# Substitutions in a minibinder against GrpE

The target is protein GrpE from Enterobacterales.

Target sequence: MRNIRRRAEMDVEKAHKFALEKFANELLPVIDSLERALEVANKEDPQLASMIEGIELTLKGLLGAVRKFGVEVVGETGVPFNPEVHQAMSMMESEEFEPNHVMLVMQRGYTLNGRLLRPAMVAVSKAKS

Starting binder sequence: SEEEEEKDKEFLENLTKAIRKLRKTIRKGEKKDNGEIKELVKELKPILKKLEAIRARMRAFIQ

Predicted structure:
Amino acid sequence: MRNIRRRAEMDVEKAHKFALEKFANELLPVIDSLERALEVANKEDPQLASMIEGIELTLKGLLGAVRKFGVEVVGETGVPFNPEVHQAMSMMESEEFEPNHVMLVMQRGYTLNGRLLRPAMVAVSKAKS
Amino acid sequence: SEEEEEKDKEFLENLTKAIRKLRKTIRKGEKKDNGEIKELVKELKPILKKLEAIRARMRAFIQ
Repeated sequence: MRNIRRRAEMDVEKAHKFALEKFANELLPVIDSLERALEVANKEDPQLASMIEGIELTLKGLLGAVRKFGVEVVGETGVPFNPEVHQAMSMMESEEFEPNHVMLVMQRGYTLNGRLLRPAMVAVSKAKS
Repeated sequence: SEEEEEKDKEFLENLTKAIRKLRKTIRKGEKKDNGEIKELVKELKPILKKLEAIRARMRAFIQ
């Protein structure tokens, strides 16, 4: 009797975590599209300044909302490459960074309560030959 | 300039993609019997409204 009840409780917990993870994964493309919009925005145009700032503040709000539920950002330049959370898309010589460090974050990664949802897509430094 | 118009169009396209994906995600979340998802949806709805308002302004600007 106790083993059946314990197994049922574990199954419910797994389903809950899976549903939250799947839901969080669907928000990542939203974040990606907003970040891409900011990348392409004509920041030199004063007529767009308030709209660009509005997107920046809204994205900050979205990241804050998902963080309350355990979503954390992965992808910082200048740190050592870590294959547990980074996926190297290219390797390039660098005078700025030590070898085997993240030079550029091409796409941010995310964790949910320590579990990897998506690795950061990065460019990694290599030693000069 | 033509380069500035392409940037403005691409900005609007990416904003539109974000809005469509967020709206779809909110609709899915409203159907879930999961308290944590429902609480997150409550925070996402005002975010969607803000993005829709910015898109309306951008559409008017481009015209």

All structures and binding outcomes described here come from computation, and none has been measured.

## Trial 1: Glu10Val

Glu10Val is predicted to destabilize the complex relative to the starting design. Glu10, in the binder's first helix, rests against target Val40, whereas the valine variant cannot be placed on the target with confidence. Valine might seem a natural partner for another valine, but it is shorter than glutamate and branches at the β-carbon, which may cost both reach and helix stability.

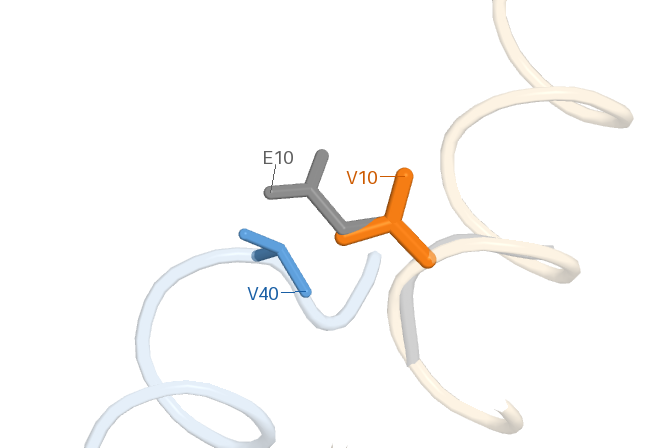
Glu10Val beside target Val40, with the old side chain in gray, the new one in orange and the target in blue. Only one of the repeated predictions is pictured each time, with dashes for its possible hydrogen bonds; some don't hold up in repeat predictions, and the text doesn't count them.

## Trial 2: Leu22Val and Glu36Lys

Together, Leu22Val and Glu36Lys are predicted to destabilize the complex. In the starting design, Leu22 touches target Val30, while Glu36, in the binder's second helix, hydrogen-bonds to target His16 and lies against Phe69. No reliable binding mode emerges for the variant. Reversing the charge next to His16 could be responsible, although the shorter side chain at position 22 may also contribute.

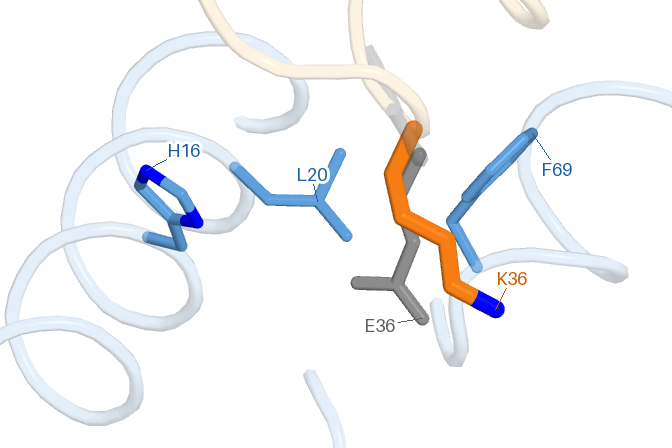
Glu36Lys with target His16, Leu20 and Phe69.

## Trial 3: Ile37Phe and Leu40Tyr

The prediction for Ile37Phe with Leu40Tyr is a less stable complex. Binder Ile37 meets target Ala19, Leu20 and Phe23, and binder Leu40 sits among target Phe23, Ala65, Val66 and Phe69. The variant's position on the target is uncertain. Two added rings may fit poorly in a hydrophobic patch that already holds the target's own phenylalanines.

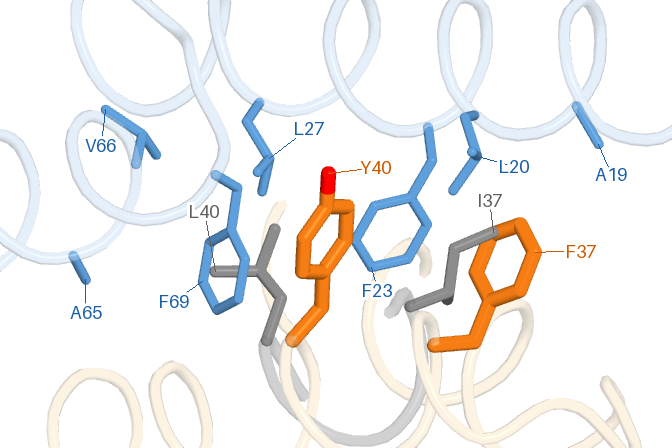
Ile37Phe and Leu40Tyr near target Ala19, Leu20, Phe23, Leu27, Ala65, Val66 and Phe69.

## Trial 4: Met58Ile

Met58Ile is predicted to destabilize the complex. Near the end of the binder's second helix, Met58 contacts target Leu48 and Met51, and with isoleucine there is no dependable model of the bound state. Both side chains are hydrophobic, so shape is the likelier issue: a long, flexible methionine can adapt to neighbors that a β-branched residue may miss.

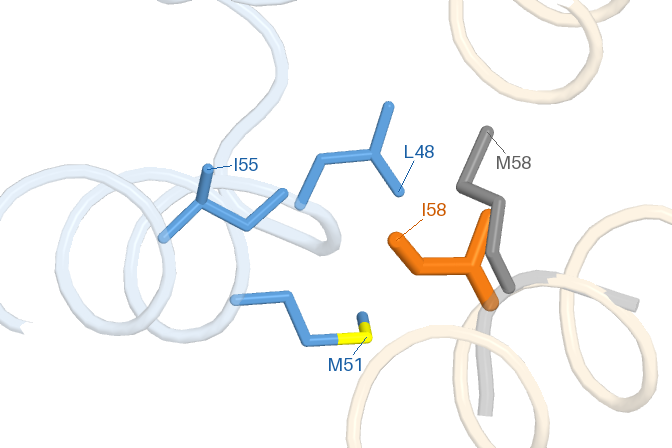
Met58Ile with target Leu48, Met51 and Ile55.

## Trial 5: Asp8Gln and Ile37Val

Combining Asp8Gln with Ile37Val is expected to destabilize the complex. Binder Asp8 only grazes target Asn42 and Leu48, whereas Ile37 is well engaged with target Ala19, Leu20 and Phe23. The variant does not settle into a trustworthy arrangement. Removing a methyl group at position 37 could loosen that patch, but the effect is not separated from that of Gln8.

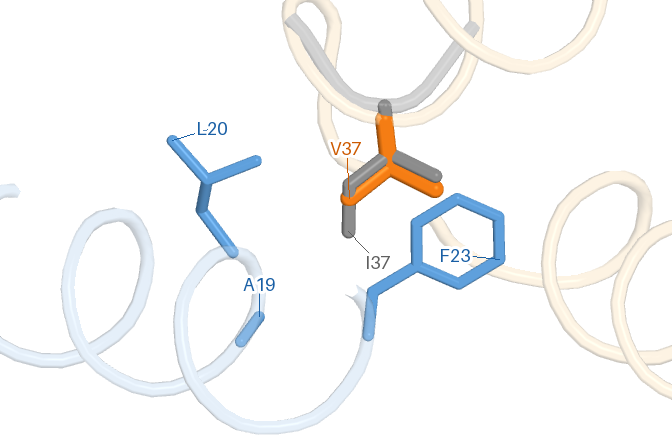
Ile37Val against target Ala19, Leu20 and Phe23.

## Trial 6: Val41Met

With Val41Met, the complex is predicted to be destabilized. Binder Val41 contacts target Phe23, a ring also shared by binder Thr25, Ile37, Leu40 and Leu44. How the methionine variant would dock is unresolved. There may be little room for a longer side chain in so crowded a spot.

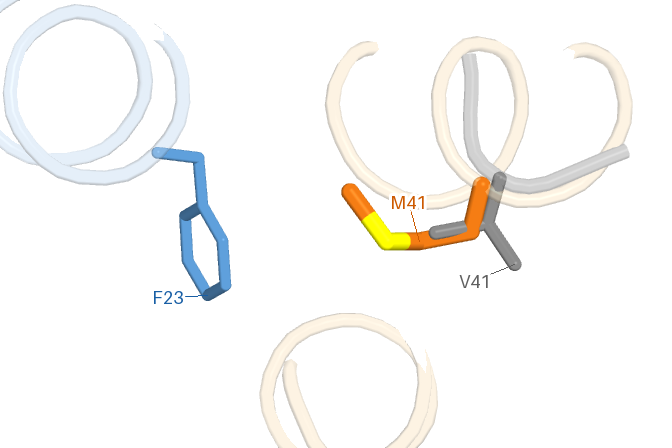
Val41Met next to target Phe23.

## Trial 7: Lys28Glu and Arg57Lys

Lys28Glu and Arg57Lys are jointly predicted to destabilize the complex. Binder Lys28 forms a salt bridge with target Glu26, and binder Arg57 hydrogen-bonds to target Ser50 while lying along Met51. The new contacts cannot be assigned reliably. Glutamate would put a like charge beside Glu26, and lysine lacks the reach and broad hydrogen-bonding group of arginine, so either change could matter.

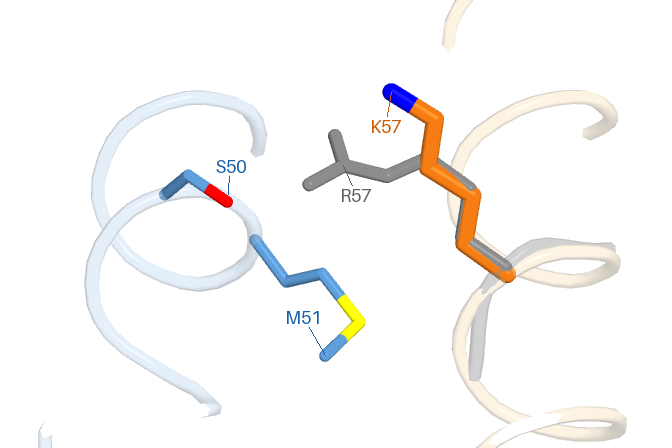
Arg57Lys with target Ser50 and Met51.

## Trial 8: Glu10Tyr and Glu39Asp

A destabilized complex is predicted for Glu10Tyr with Glu39Asp. The original glutamates lie against target Val40 and Phe69, respectively, and the variant yields no convincing bound structure. Aspartate offers less aliphatic surface to Phe69 and is a poorer helix former. Tyrosine, like valine earlier, removes the charge at binder position 10, though its share of the loss is unknown.

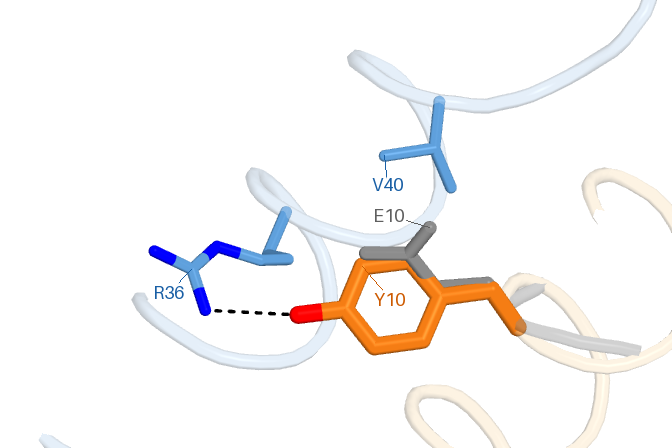
Glu10Tyr near target Arg36 and Val40.

## Trial 9: Phe11Trp

Phe11Trp is predicted to destabilize the complex. From the binder's first helix, Phe11 reaches target Ala37, Ala41 and Ile55. The tryptophan variant has no well-defined placement, plausibly because the larger indole ring overfills this site and holds the helices apart.

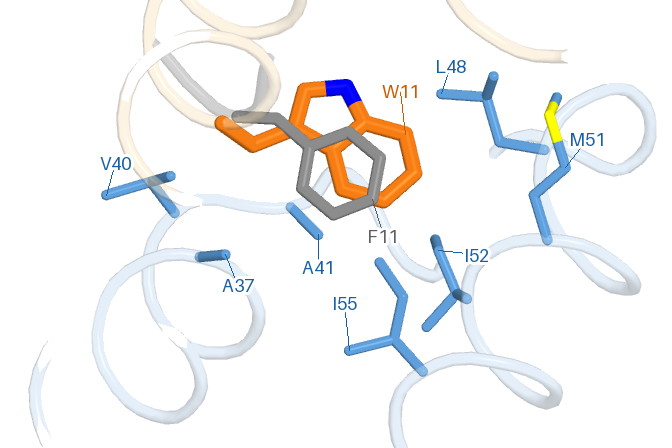
Phe11Trp among target Ala37, Val40, Ala41, Leu48, Met51, Ile52 and Ile55.

## Trial 10: Ile37Phe and Leu40Val

Pairing Ile37Phe with Leu40Val is also predicted to destabilize the complex. Both original binder residues press on target Phe23, and the variant's docking is again doubtful. Shrinking position 40 does not appear to compensate for enlarging position 37. The patch may depend on the shape of each side chain more than on their combined volume.

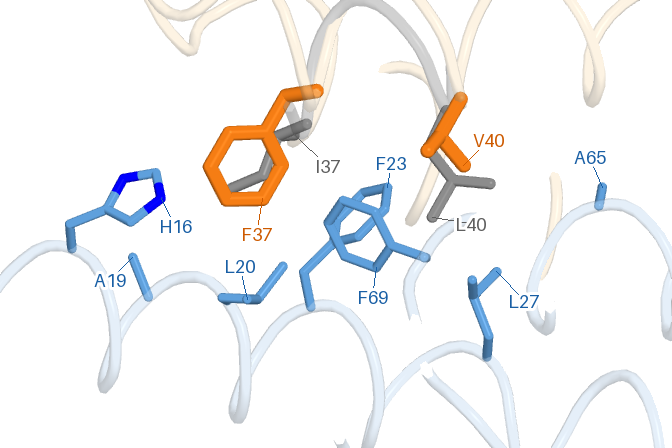
Ile37Phe and Leu40Val with target His16, Ala19, Leu20, Phe23, Leu27, Ala65 and Phe69.

## Trial 11: Leu22Glu and Lys28Leu

For Leu22Glu with Lys28Leu, the calculation points to a destabilized complex, and it gives no credible binding geometry. Glutamate would bring a charge to the contact between binder Leu22 and target Val30, while leucine cannot make the salt bridge from binder Lys28 to target Glu26. Either mismatch could account for the result.

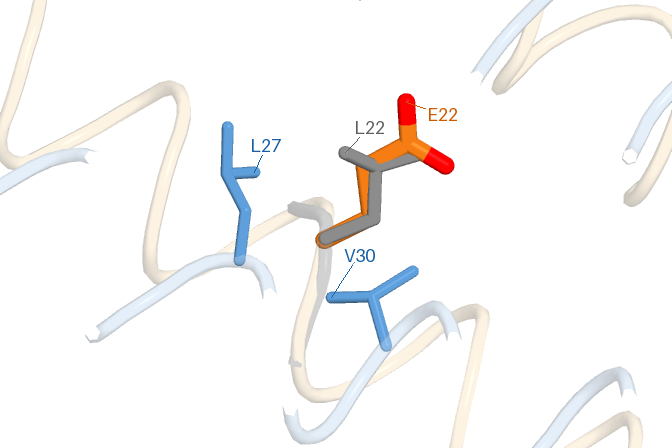
Leu22Glu near target Leu27 and Val30.

## Trial 12: Glu10Ile and Lys28Asn

Glu10Ile plus Lys28Asn is predicted to destabilize the complex. Whether binder position 10 still meets target Val40 is unclear, because the variant cannot be positioned reliably. Asparagine is short and neutral, so it cannot reproduce the ion pair with target Glu26. Every replacement of Lys28 has accompanied a predicted loss, though always alongside another substitution.

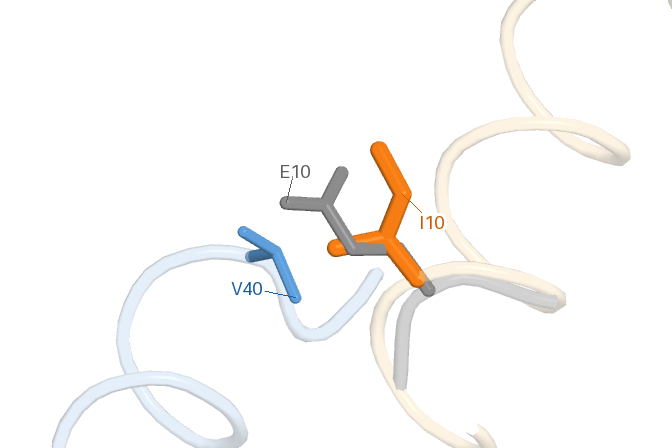
Glu10Ile beside target Val40.

## Trial 13: Leu22Asn and Leu44Phe

Leu22Asn with Leu44Phe is predicted to leave the stability of the complex about unchanged. Asn22 keeps the contact with target Val30, so leucine is not essential there, at least in this pairing. Binder position 44 retains target Leu27 but exchanges Phe23 for Leu62 and Val66. Meanwhile, binder Leu40 loses target Ala65, and binder Glu43 no longer packs against target Lys68. Gains and losses may offset each other, and the starting sequence remains the best design so far.

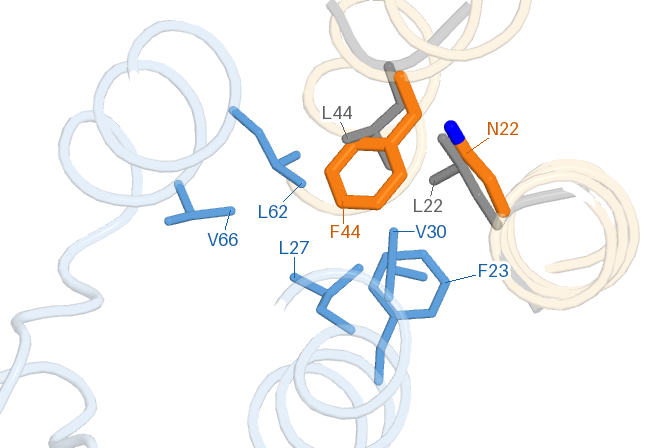
Leu22Asn and Leu44Phe with target Phe23, Leu27, Val30, Leu62 and Val66.

## Trial 14: Lys9Arg and Phe11Leu

Lys9Arg and Phe11Leu together are predicted to stabilize the complex greatly. Neither lysine nor arginine at binder position 9 makes a persistent target contact. Leu11 keeps target Ala37 and Ala41 but gives up Ile55. Elsewhere, Asn34 in the binder's loop gains a hydrogen bond to the backbone of target His16, and binder Arg57 loses its bond to target Ser50.

A smaller residue at position 11 may let the helix seat more comfortably, which would agree with the tryptophan result, but neither substitution is tested alone. Both are carried forward in the new best design so far.

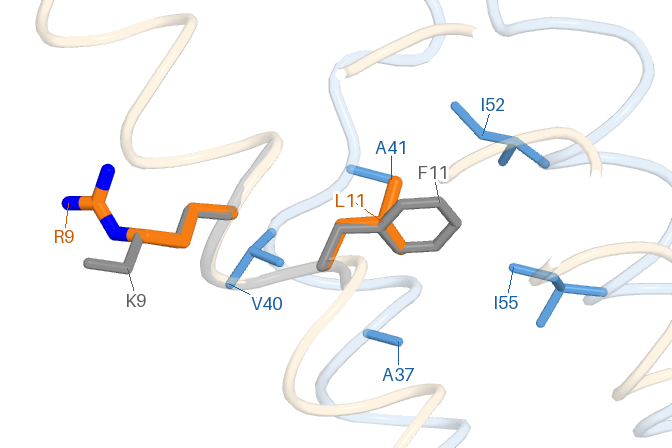
Lys9Arg and Phe11Leu, shown with target Ala37, Val40, Ala41, Ile52 and Ile55.

## Trial 15: Thr25Gln

Against the best design so far, Thr25Gln is predicted to destabilize the complex severely. Binder Thr25 contacts target Phe23 and Leu27. Glutamine keeps both and adds Glu26, and the hydrogen bond from binder Arg57 to target Ser50 returns. These contacts do not explain the loss, although a long polar amide may suit this hydrophobic surface less well than compact threonine.

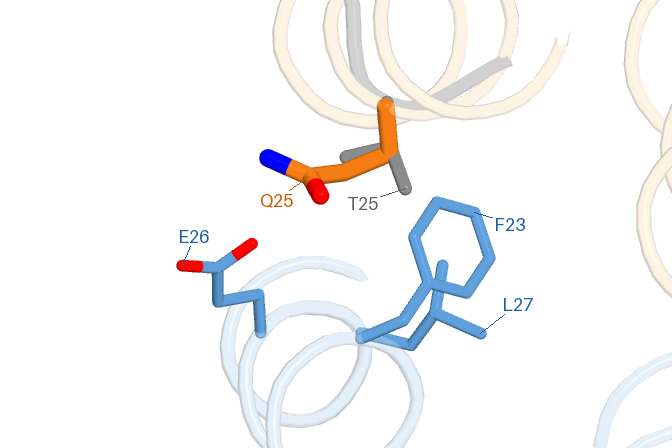
Thr25Gln with target Phe23, Glu26 and Leu27.

## Trial 16: Leu40Trp and Leu51Met

A large destabilization is predicted for Leu40Trp with Leu51Met. Binder Met51 touches target Leu34 and Thr58, as leucine does. Trp40 keeps target Phe23 and Phe69, leaves Ala65, and extends to Leu20, Ala24, Leu27, Val71 and Leu112.

Around it, binder Glu39 loses target Phe69, binder Glu43 shifts its packing from target Lys68 to Phe69, and binder Asn34 loses its bond to the target His16 backbone. The bulky ring may gain its contacts by displacing its neighbors, though a cost from Met51 cannot be excluded.

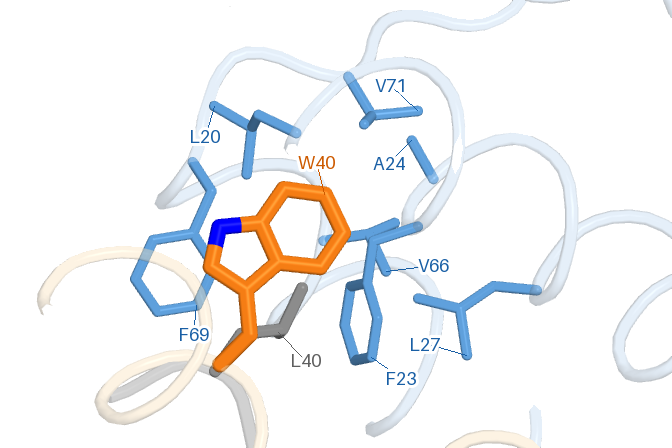
Leu40Trp among target Leu20, Phe23, Ala24, Leu27, Val66, Phe69 and Val71.

## Trial 17: Lys17Arg

Lys17Arg is predicted to stabilize the complex. At this position in the binder's first helix, both side chains only brush target Ser33, so the contacts offer no clear reason. Arginine preserves the charge and is a somewhat better helix former, which might help indirectly. It joins Arg9 and Leu11 in the best design so far.

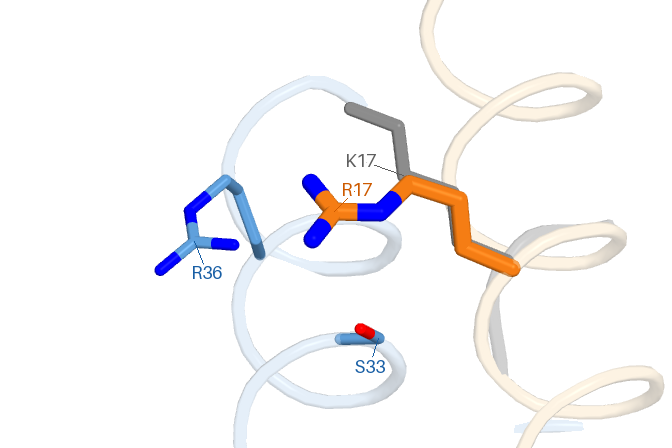
Lys17Arg near target Ser33 and Arg36.

## Trial 18: Glu4Ala and Glu43Asp

Glu4Ala with Glu43Asp is expected to destabilize the complex strongly. Binder position 4 stays in marginal contact with target Asn42. Asp43 preserves the salt bridge to target Lys68 but no longer packs along it, while binder Glu36 gains contact with target Phe69. The shorter acid may supply the charge without the supporting fit, but Ala4 could also contribute.

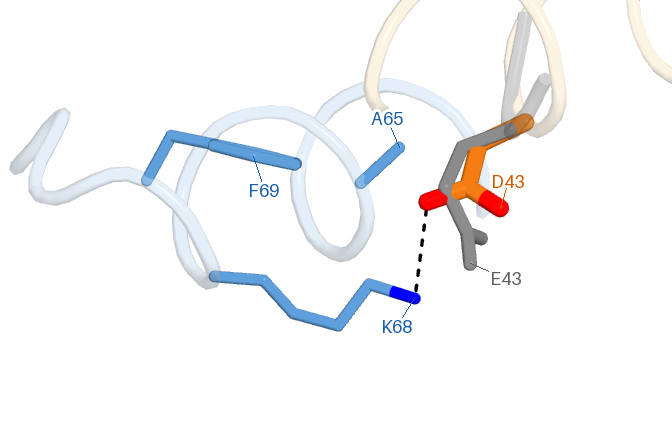
Glu43Asp with target Ala65, Lys68 and Phe69.

## Trial 19: Lys7Gln

Lys7Gln is predicted to destabilize the complex by a wide margin. Binder Lys7 makes only glancing contact with target Val40. Glutamine skims both Val40 and Asn42, and binder Met58 gains target Ile55. These small changes do not account for the outcome. The lost positive charge may matter, since this end of the binder is rich in acidic residues.

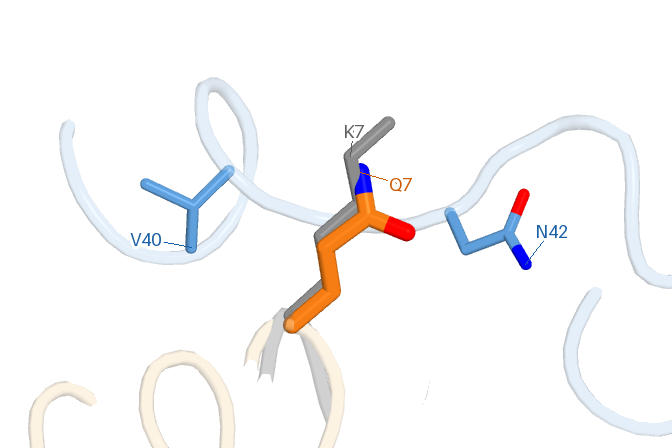
Lys7Gln near target Val40 and Asn42.

## The final design

The best design overall carries Lys9Arg, Phe11Leu and Lys17Arg. It is predicted to form a much more stable complex than the starting design, and its interface is modelled with confidence.

Final binder sequence: SEEEEEKDRELLENLTRAIRKLRKTIRKGEKKDNGEIKELVKELKPILKKLEAIRARMRAFIQ

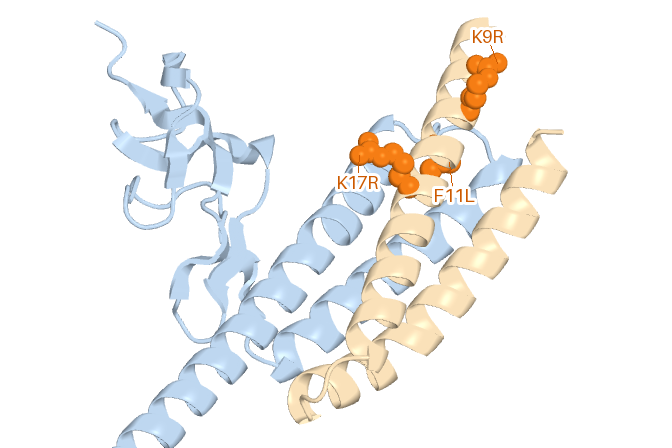
The final complex, with the target in pale blue, the binder in pale orange and the side chains that differ from the start as orange spheres.

## What the predictions favor against GrpE

The predictions favor two binder helices laid along a largely hydrophobic helical surface, with moderately sized side chains at the center. Binder Thr25, Ile37, Leu40 and Leu44 surround target Phe23, and Leu40 also reaches Ala65, Val66 and Phe69. Compact residues are preferred at binder positions 25 and 41. Ile37 and Leu40 fare better than any variant replacing them, although those variants all carry paired substitutions. Positions 22 and 44 tolerate asparagine and phenylalanine together.

Further along, binder Ile47, Leu51 and Ile54 cover target Leu62, Leu34, Thr58 and Ile55, while Met58 and Phe61 meet target Leu48 and Met51. Flexible methionine is favored over isoleucine at position 58. At binder position 11, facing target Ala37 and Ala41, leucine is favored in combination with Arg9, and tryptophan is disfavored.

At the edges, the predictions support long charged side chains: binder Lys28 for target Glu26, Glu43 for target Lys68, Arg57 for target Ser50, and Glu10 against target Val40. Lys7 and Arg17 are also preferred despite their slight contact. Binder Asp8 remains near the like charge of target Asp45, but its only replacement, in a paired trial, brings no predicted benefit.

The changes to avoid are bulky rings at binder positions 11, 37 and 40, hydrophobic replacements for Glu10, and removal or shortening of the salt-bridging side chains. Additional contacts alone do not ensure a more stable predicted complex.